# An antibody Fv against a Pseudomonas lysozyme inhibitor domain

The surface this binder covers is a set of beta strands and neighbouring loops, mixing charged, polar and aromatic side chains. It belongs to a C-type lysozyme inhibitor domain-containing protein from Pseudomonas sp. PA15(2017). Every structure and binding effect here comes from computer prediction, not from a laboratory test.

Target: MPAAALVAACMIQVGCGSAPEERFELPGAGPTEIEKSTYQCEGGTTVAVTYANRGDTSVTLLTPPDEKEVLLVRVIAASGAKYVGDRYEWWTKGDSASYTKYADEEISLQCVETK

Starting antibody Fv: VH: QVQLPESGPRLVKPSETLSLTCSVSGEIINSPFQMWTWIRQHPGKGLEWIGNIFYRGLTQYSPSLKTRLTISIDTSKNQFYLRLNSATAADTAVYYCARNSGIEEGGGLRGAAMDVWGQGTTVTVSS VL: DIVMTQSPLSLPVTPGEPASISCRSSQSLVERNGNSDLDWYLQKPGQSPQLLIYLASIRFSGVPDRFSGSGSGTYFTLKISRVEAEDVGVYYCMQDYKTPYTFGQGTKVEIK

Backbone model:
């Protein structure tokens, strides 16, 4: 009985020993709103996207095919929502989007949401 | 200038496959920013979207038709196709094809509007 | 599915007078950039539909400036400032925000 109580107390104390993490928060008023979507793209690939909005700030976390997640920031576009970062562009309108990777050869895929 | 004539049989028997062709003239099917669309209009009724296809073959289908529906494209013939299996009288309609065109601004744009329509073809499903 | 509801369904008009058609969607049509994915089409008697307005308010090329679209979110209006005889037909709103794309029931505009 004392060993089970001590283990529970130790597990609680482990959380208290963590150093504060430095965090970057999106600028803007109100809460950050999160939306997750999955897209089926040309060539049979799947792209996962997390949209985050806080006030006027809008970003996305894009997981390119077979690559690590990247952060894209929304830029001005006449229609839809265009996000850019590093060598990537993600441009959405309704259920569809285009994925573009700027590498030695440009890769461009049309994608449709699978929700 | 751009024209989208629809063609195919005007009479289809119940349980058979409804097959239509949209022939694109006045431009070549090769833009990633266009969808090619099928729409139908039942007698005395409004418009119903059937589905879209991108030039490389990616499709979006109406959920109500999805299990019977195939849309395909042949860019070498500059055509796209509608196939609707197991036809019933409820499939009697005027069928339109349309171009759903993106509007390009400042390095690409994904606007969608059906800016060019075919003349429509009447398909009757009857014994 | 997003339901599009038009009002009125029948609109008898006198040439030279204004006309107004409303369209309501069962959910917001607002894109992440703030635009609304709402289009207006006219089907004249015996013809295929033709595009009038896209993105709620932008006139398609060649459409007379007596046609105007307004609204955002879930409520939209098409206005004709002075109806002409050539404006008769069935007007449809359509959302292309989410598949399945859906049309309103249509508003039949005819000369009284």
């Amino acid at each position: 009985m004392p060993a089970a109580a001590l283990v529970a107390a130790c597990m609680i104390q482990v959380g208290c020993g963590s150093a504060p993490e430095e965090r970057f928060e999106l600028p803007g008023a109100g809460p950050t709103e999160i939306e997750k979507s999955t897209y089926q793209c040309e060539g049979g690939t799947t792209v996962a996207v997390t949209y985050a909005n806080r006030g006027d700030t809008s970003v996305t976390l894009l997981t390119p095919p077979d690559e690590k997640e990247v952060l894209l920031v929304r830029v001005i576009a006449a229609s839809g929502a265009k996000y850019v970062g590093d060598r990537y562009e993600w441009w959405t309108k309704g259920d569809s989007a285009s994925y573009t990777k700027y590498a030695d050869e440009e890769i461009s895929l049309q994608c449709v949401e699978t929700k | 200038q751009v024209q989208l004539p629809e063609s195919g049989p005007r009479l289809v028997k119940p349980s058979e496959t409804l097959s239509l062709t949209c022939s694109v003239s006045g431009e070549i099917i090769n833009s990633p920013f266009q969808m090619w669309t099928w729409i139908r209009q039942h007698p005395g009724k409004g418009l119903e979207w059937i589905g879209n296809i991108f030039y490389r073959g990616l499709t979006q289908y109406s959920p109500s038709l999805k299990t019977r529906l195939t849309i395909s494209i042949d860019t070498s013939k500059n055509q796209f196709y509608l196939r609707l299996n197991s036809a019933t009288a409820a499939d009697t309609a005027v069928y339109y094809c349309a171009r759903n065109s993106g509007i390009e601004e400042g390095g690409g744009l994904r606007g969608a509007a059906m800016d060019v329509w075919g003349q429509g073809t009447t398909v009757t499903v009857s014994s | 599915d997003i339901v599009m509801t038009q009002s009125p369904l029948s609109l008898p008009v006198t040439p030279g007078e204004p006309a107004s058609i409303s369209c309501r969607s069962s959910q917001s049509l607002v894109e992440r950039n703030g635009n609304s994915d709402l289009d207006w089409y006219l089907q004249k008697p015996g013809q295929s539909p033709q595009l009038l307005i896209y993105l709620a308010s932008i006139r398609f090329s060649g459409v007379p400036d007596r046609f105007s679209g307004s609204g955002s979110g879930t409520y939209f209006t098409l206005k004709i400032s002075r109806v002409e005889a050539e404006d008769v037909g069935v007007y449809y709103c359509m959302q292309d925000y989410k598949t399945p794309y859906t049309f309103g029931q249509g508003t039949k505009v005819e000369i009284k």

Binder residues carry HC (heavy chain) or LC (light chain), numbered sequentially along each chain. Residues without either label are the target's.

## The heavy-chain loops around Trp91

Q: Which way does affinity move with HC F33L and HC R110Y?

A: Nowhere much, by prediction. HC Arg110 already lies against Trp91, Lys93, Ser96 and Ala97, with hydrogen bonds to Ser79, Ser96 and Gln110. Tyrosine keeps these and reaches Thr92 and Ser98, while HC Leu33 only grazes the target. More contacts need not mean a better design, and we keep the start.

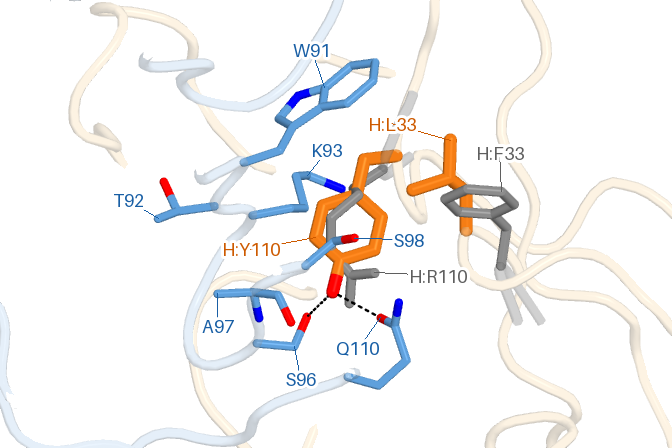
HC R110Y and HC F33L near target Trp91, Lys93 and Gln110, with old side chains gray, new ones orange and target residues blue. The close-ups each come from a single predicted structure, whose polar contacts are dashed; a bond that most other predictions lack is treated as absent in the text.

Q: Are HC F33S and HC G108I likely to make the binder stickier?

A: No, its predicted grip is about the same. HC Ser33 brushes Gln110, where phenylalanine had no steady contact, and HC Ile108 trades glycine's faint touch on Trp91 for one on Ala78. Little is gained or lost, and neither swap stays.

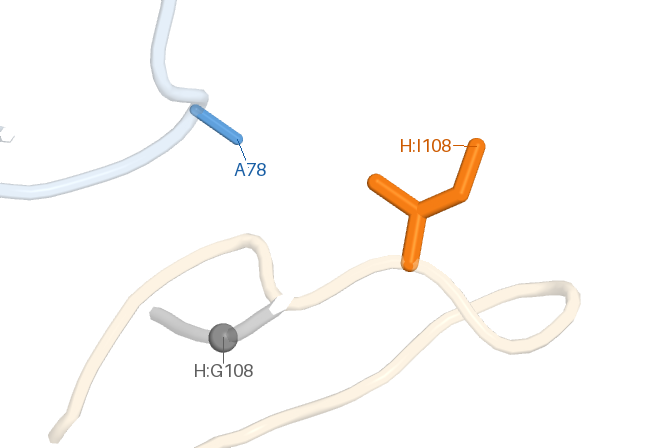
HC G108I beside target Ala78, with the old binder laid onto the new pose.

## Where both chains meet the target

Q: Do HC L58Y, HC G106F, HC R110Y and LC Y97F undermine what the best design so far does well?

A: Yes, severely, in the prediction. The variant cannot be placed reliably, so we have only the old contacts. HC Leu58 nestles against Glu42, Gln110, Cys111 and Val112, and LC Tyr97 bonds to Asp95 through its backbone. HC R110Y was tolerated earlier, so crowding from new rings at HC 58 or HC 106 is a plausible but untested cause.

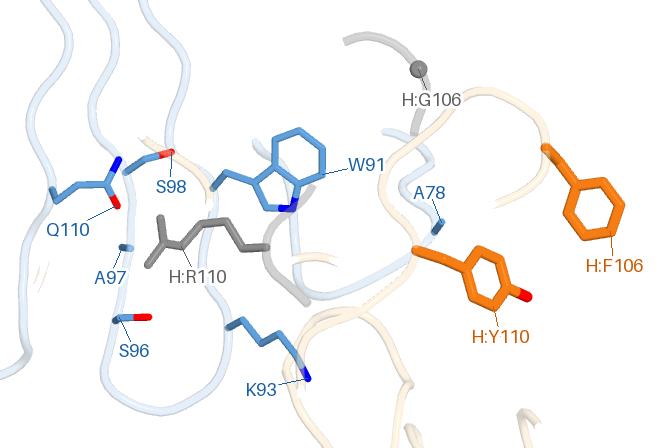
HC R110Y and HC G106F near target Ala78, Trp91 and Lys93, with the variant laid onto the earlier design's pose.

Q: Would you expect a better or a worse binder from HC R56M and LC R32F?

A: A far worse one, as modelled, again with no trustworthy placement. HC Arg56 forms a salt bridge with Glu42, and LC Arg32 forms one with Glu35 while resting on Tyr51. Neutral side chains can make neither bridge, which probably matters, though we cannot divide the blame.

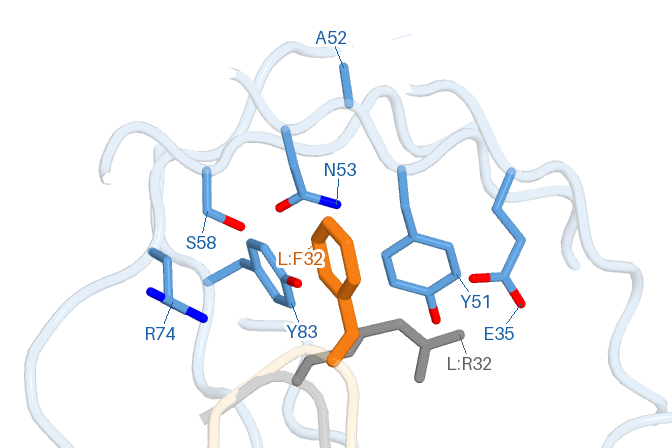
LC R32F among target Glu35, Tyr51 and Arg74, with the variant laid onto the earlier design's pose.

Q: Where does affinity go with HC G108R, LC N35R, LC D37S and LC T99D?

A: Sharply downward, by prediction, and the pose is uncertain. HC Gly108 and LC Asn35 hardly touch the target, but LC Asp37 pairs with Lys93 and LC Thr99 hydrogen-bonds to Asp95. Serine gives up the charge pair, and aspartate would set one negative charge beside another. Either could hurt.

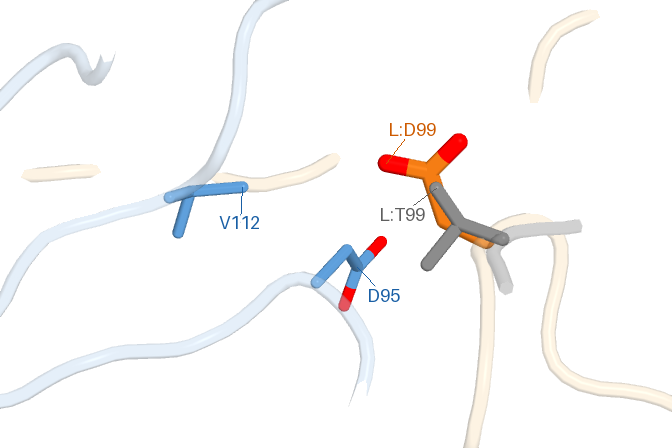
LC T99D with target Asp95 and Val112.

## Around Lys93

Q: Are HC N30R, HC F33L, HC Y55V and HC A112I likely to tighten the binder's hold?

A: Yes, the predicted hold is tighter. HC Ala112 scarcely reaches Lys93, whereas isoleucine packs against it, plausibly suiting lysine's long hydrocarbon stem. HC Leu33 skims Ser98 and Gln110, HC 30 and HC 55 make no steady contact before or after, and LC Lys98 loses its bridge to Glu113. No swap is isolated, and all four go forward as the best design so far.

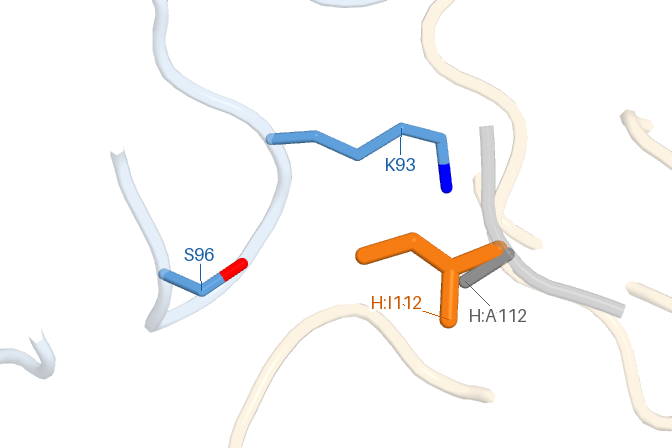
HC A112I beside target Lys93 and Ser96.

Q: Do LC D37G and LC D96N weaken what we now have?

A: Yes, greatly, in the model. Both aspartates form salt bridges with Lys93. Glycine makes no steady contact, asparagine only a faint one, and LC Glu31 loses its hydrogen bond to Gly94. Asparagine is about aspartate's size, so missing charge is the likely problem.

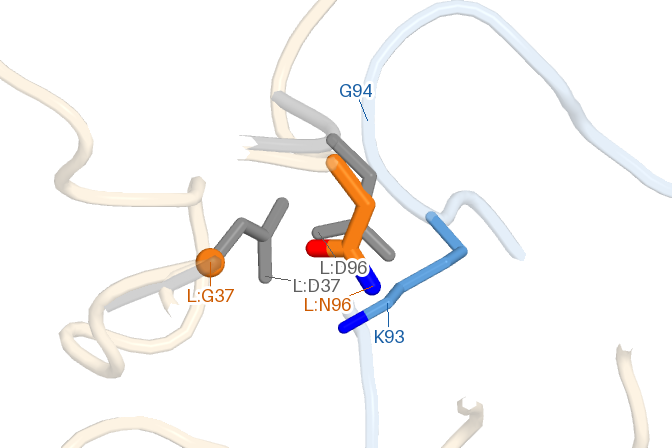
LC D37G and LC D96N with target Lys93 and Gly94.

Q: How would you judge LC R32V with LC D37K: better or worse?

A: Far worse, by prediction. Valine touches Arg74 and Ala81 but gives up arginine's Glu35 bridge and Tyr51 contact. LC Lys37 puts a positive charge where aspartate paired with Lys93, and finds no steady partner. Losing two charge pairs probably outweighs the new packing.

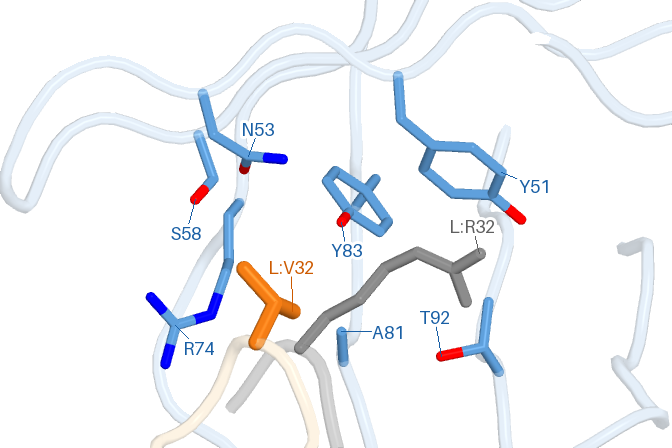
LC R32V among target Tyr51, Arg74 and Ala81.

## The loops and their edges

Q: In which direction do HC I29G and HC G106E move affinity?

A: Upward, the model predicts. Neither position touches the target steadily, before or after. Nearby, however, HC Pro32 and HC Leu33 now pack against Trp91, and the leucine also meets Ser96. A flexible glycine may let that loop settle differently, though the effect is indirect and either swap could contribute. Both join the best design so far.

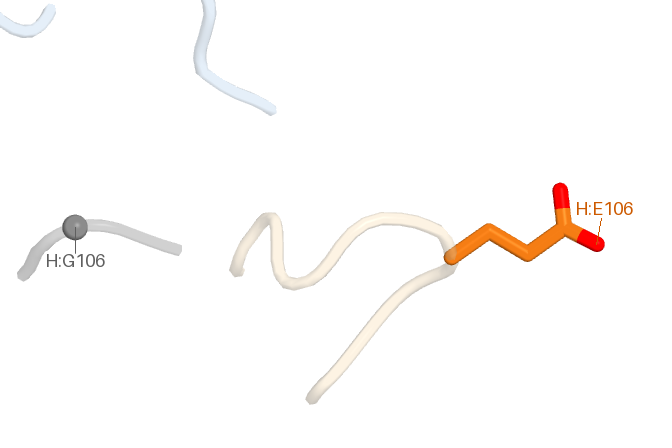
HC G106E, with the old binder laid onto the new pose and no target residue close enough to draw.

Q: Should HC Q60H and LC R32Y give a stickier binder?

A: No, it is predicted to be much less sticky. HC Gln60 hydrogen-bonds to Asp95 and Ser96, but histidine keeps only its contact with Val112. LC Tyr32 still meets Tyr51 and hydrogen-bonds to Glu35, yet lacks arginine's charge. Both rings seem to be poor substitutes for flexible polar side chains.

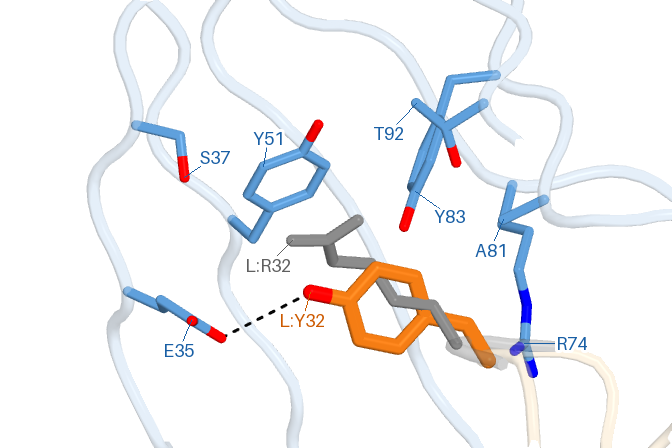
LC R32Y among target Glu35, Tyr51 and Ala81.

Q: Do HC E105L and HC R110Y undercut the best design so far?

A: No, they build on it, with better predicted binding. HC 105 grazes Ala78 as either residue. HC Tyr110 keeps arginine's backbone bond to Ser79 and its packing on Trp91, while HC Leu109 loses touch with Ala77. These contacts do not explain the gain, and this same tyrosine brought no net benefit with other partners. We carry both swaps forward.

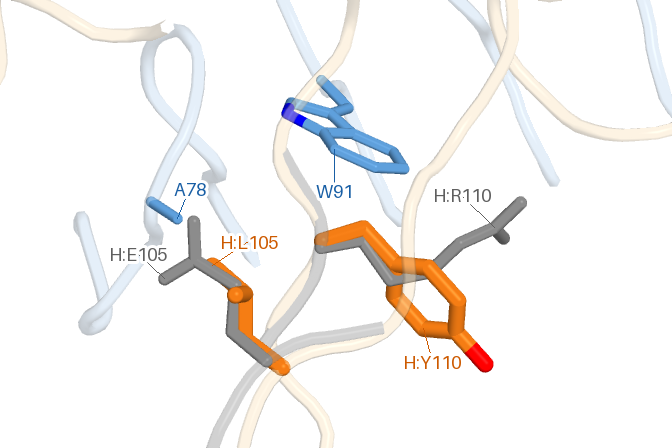
HC R110Y and HC E105L with target Ala78 and Trp91.

Q: Do you expect HC S31A and LC N33Q to leave us better or worse off?

A: Neither; predicted binding stays comparable. HC 31 just brushes Gln110 either way. LC Asn33 hydrogen-bonds to the backbone of Ala77, Ala78 and Gly80, whereas the longer glutamine bonds to Val75 and Ala77 and leans on Arg74 and Ile76. This target loop apparently accepts either amide, and we keep asparagine.

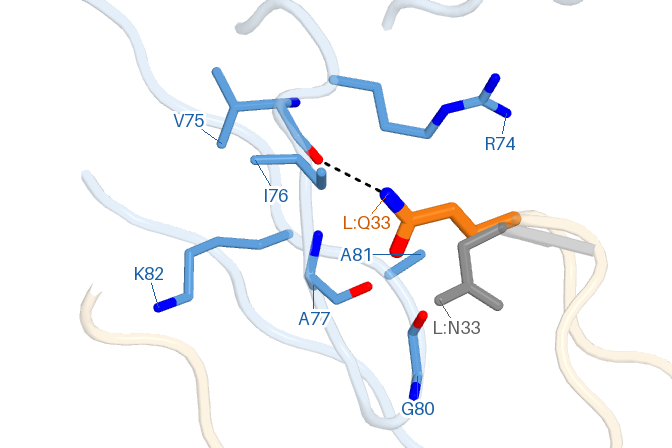
LC N33Q along the target stretch from Arg74 to Lys82.

## The strand face and its flanks

Q: What do HC L33A and HC I112L do to affinity?

A: They send it far down, by prediction. HC Leu33 now covers Trp91, Ser96, Ala97 and Ser98, while alanine merely grazes Gln110. HC Ile112 contacts Ser79, Trp91 and Lys93, but leucine keeps only Lys93. HC Pro32 also leaves Trp91. Size and branching may both matter here, and a new HC Arg56 bridge to Glu42 does not compensate.

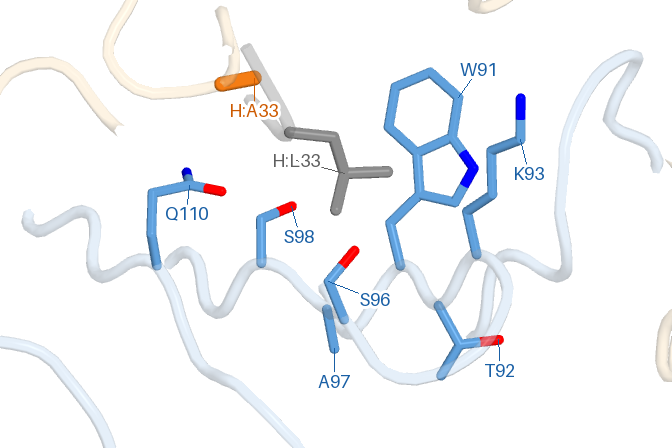
HC L33A facing target Trp91, Ser96, Ala97, Ser98 and Gln110.

Q: Are HC L33K, HC L109F, HC I112L and LC R32H likely to add stickiness?

A: No, the model expects much less. HC Phe109 reaches Trp91, where leucine rested on Ile76, but HC Lys33 touches only Gln110 and HC Leu112 only Lys93. LC His32 loses Glu35 and Tyr51. One new aromatic contact apparently cannot replace all that, though the four effects are entangled.

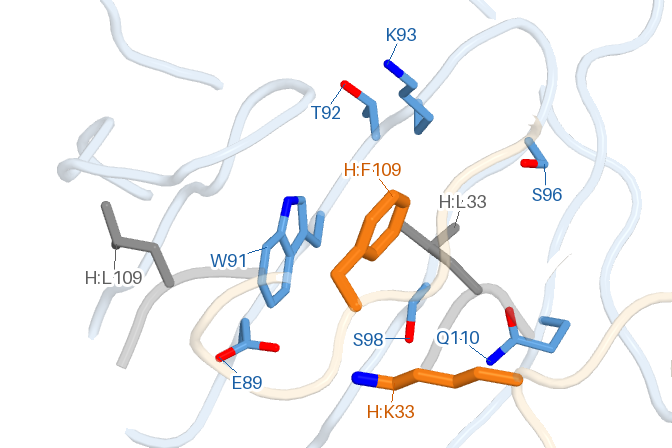
HC L33K and HC L109F near target Trp91, Lys93 and Gln110.

Q: Do HC Y110F, LC R32Y, LC L55M and LC D96I erode the design's strengths?

A: Yes, heavily, as computed. HC Phe110 preserves the Ser79 and Trp91 contacts, and LC Met55 sits on Ala78 and Ser79 as leucine does. Suspicion therefore falls on the charges: LC Tyr32 reduces the Glu35 bridge to a hydrogen bond, and LC Ile96 gives up the Lys93 bridge.

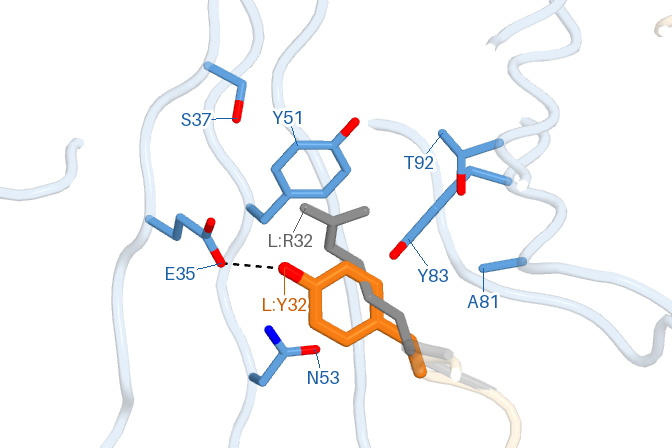
LC R32Y near target Glu35, Tyr51 and Tyr83.

Q: Would you call the binder better or worse with HC L33F and HC F54S?

A: Worse in the prediction, though not drastically. HC Phe33 keeps leucine's contacts and adds Thr92 and Lys93, but HC Ile112 loses Trp91, perhaps crowded by the ring. HC Ser54 gains a hydrogen bond to Glu42 yet gives up phenylalanine's packing on Val112. Either trade could be responsible, and neither is kept.

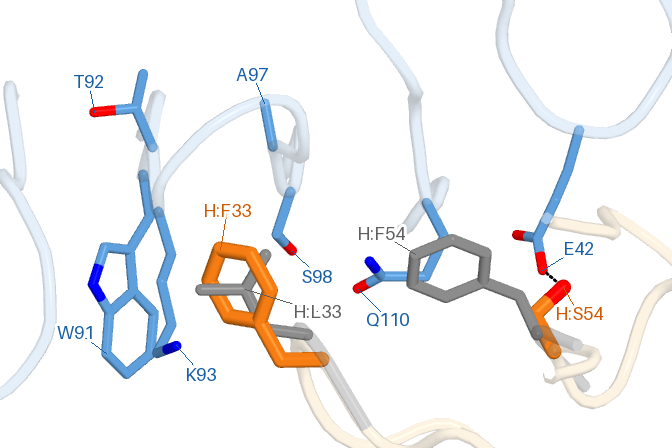
HC L33F and HC F54S with target Glu42, Trp91, Lys93 and Gln110.

## What this surface asks of a binder

The best design overall comes from round 11, with a confidently modelled interface and far better predicted binding than the start. It carries HC I29G, N30R, F33L, Y55V, E105L, G106E, R110Y and A112I, with the LC unchanged.

Final design: VH: QVQLPESGPRLVKPSETLSLTCSVSGEIGRSPLQMWTWIRQHPGKGLEWIGNIFVRGLTQYSPSLKTRLTISIDTSKNQFYLRLNSATAADTAVYYCARNSGIELEGGLYGIAMDVWGQGTTVTVSS VL: DIVMTQSPLSLPVTPGEPASISCRSSQSLVERNGNSDLDWYLQKPGQSPQLLIYLASIRFSGVPDRFSGSGSGTYFTLKISRVEAEDVGVYYCMQDYKTPYTFGQGTKVEIK

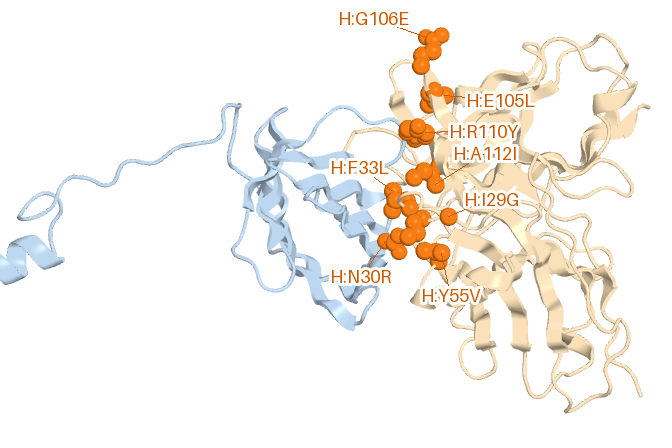
The final complex, with the target pale blue, the binder pale orange and side chains that differ from the start as orange spheres.

Since swaps always came in groups, these lessons are inferences. The predictions favor a nonpolar cover for Trp91, made from HC Pro32, Leu33, Tyr110 and Ile112, with HC Phe54 and Leu58 against Val112. They favor matched charges alongside it: LC Asp37 and Asp96 for Lys93, and LC Arg32 for Glu35. Hydrogen bonds complete the fit, from HC Gln60 and LC Thr99 to Asp95, and from an amide at LC 33 to the loop around Ala77.

They argue against neutralizing or reversing those charges, since every variant replacing LC Arg32, Asp37 or Asp96 fares far worse. They also discourage alanine or lysine at HC 33, leucine at HC 112, and a negative charge facing Asp95.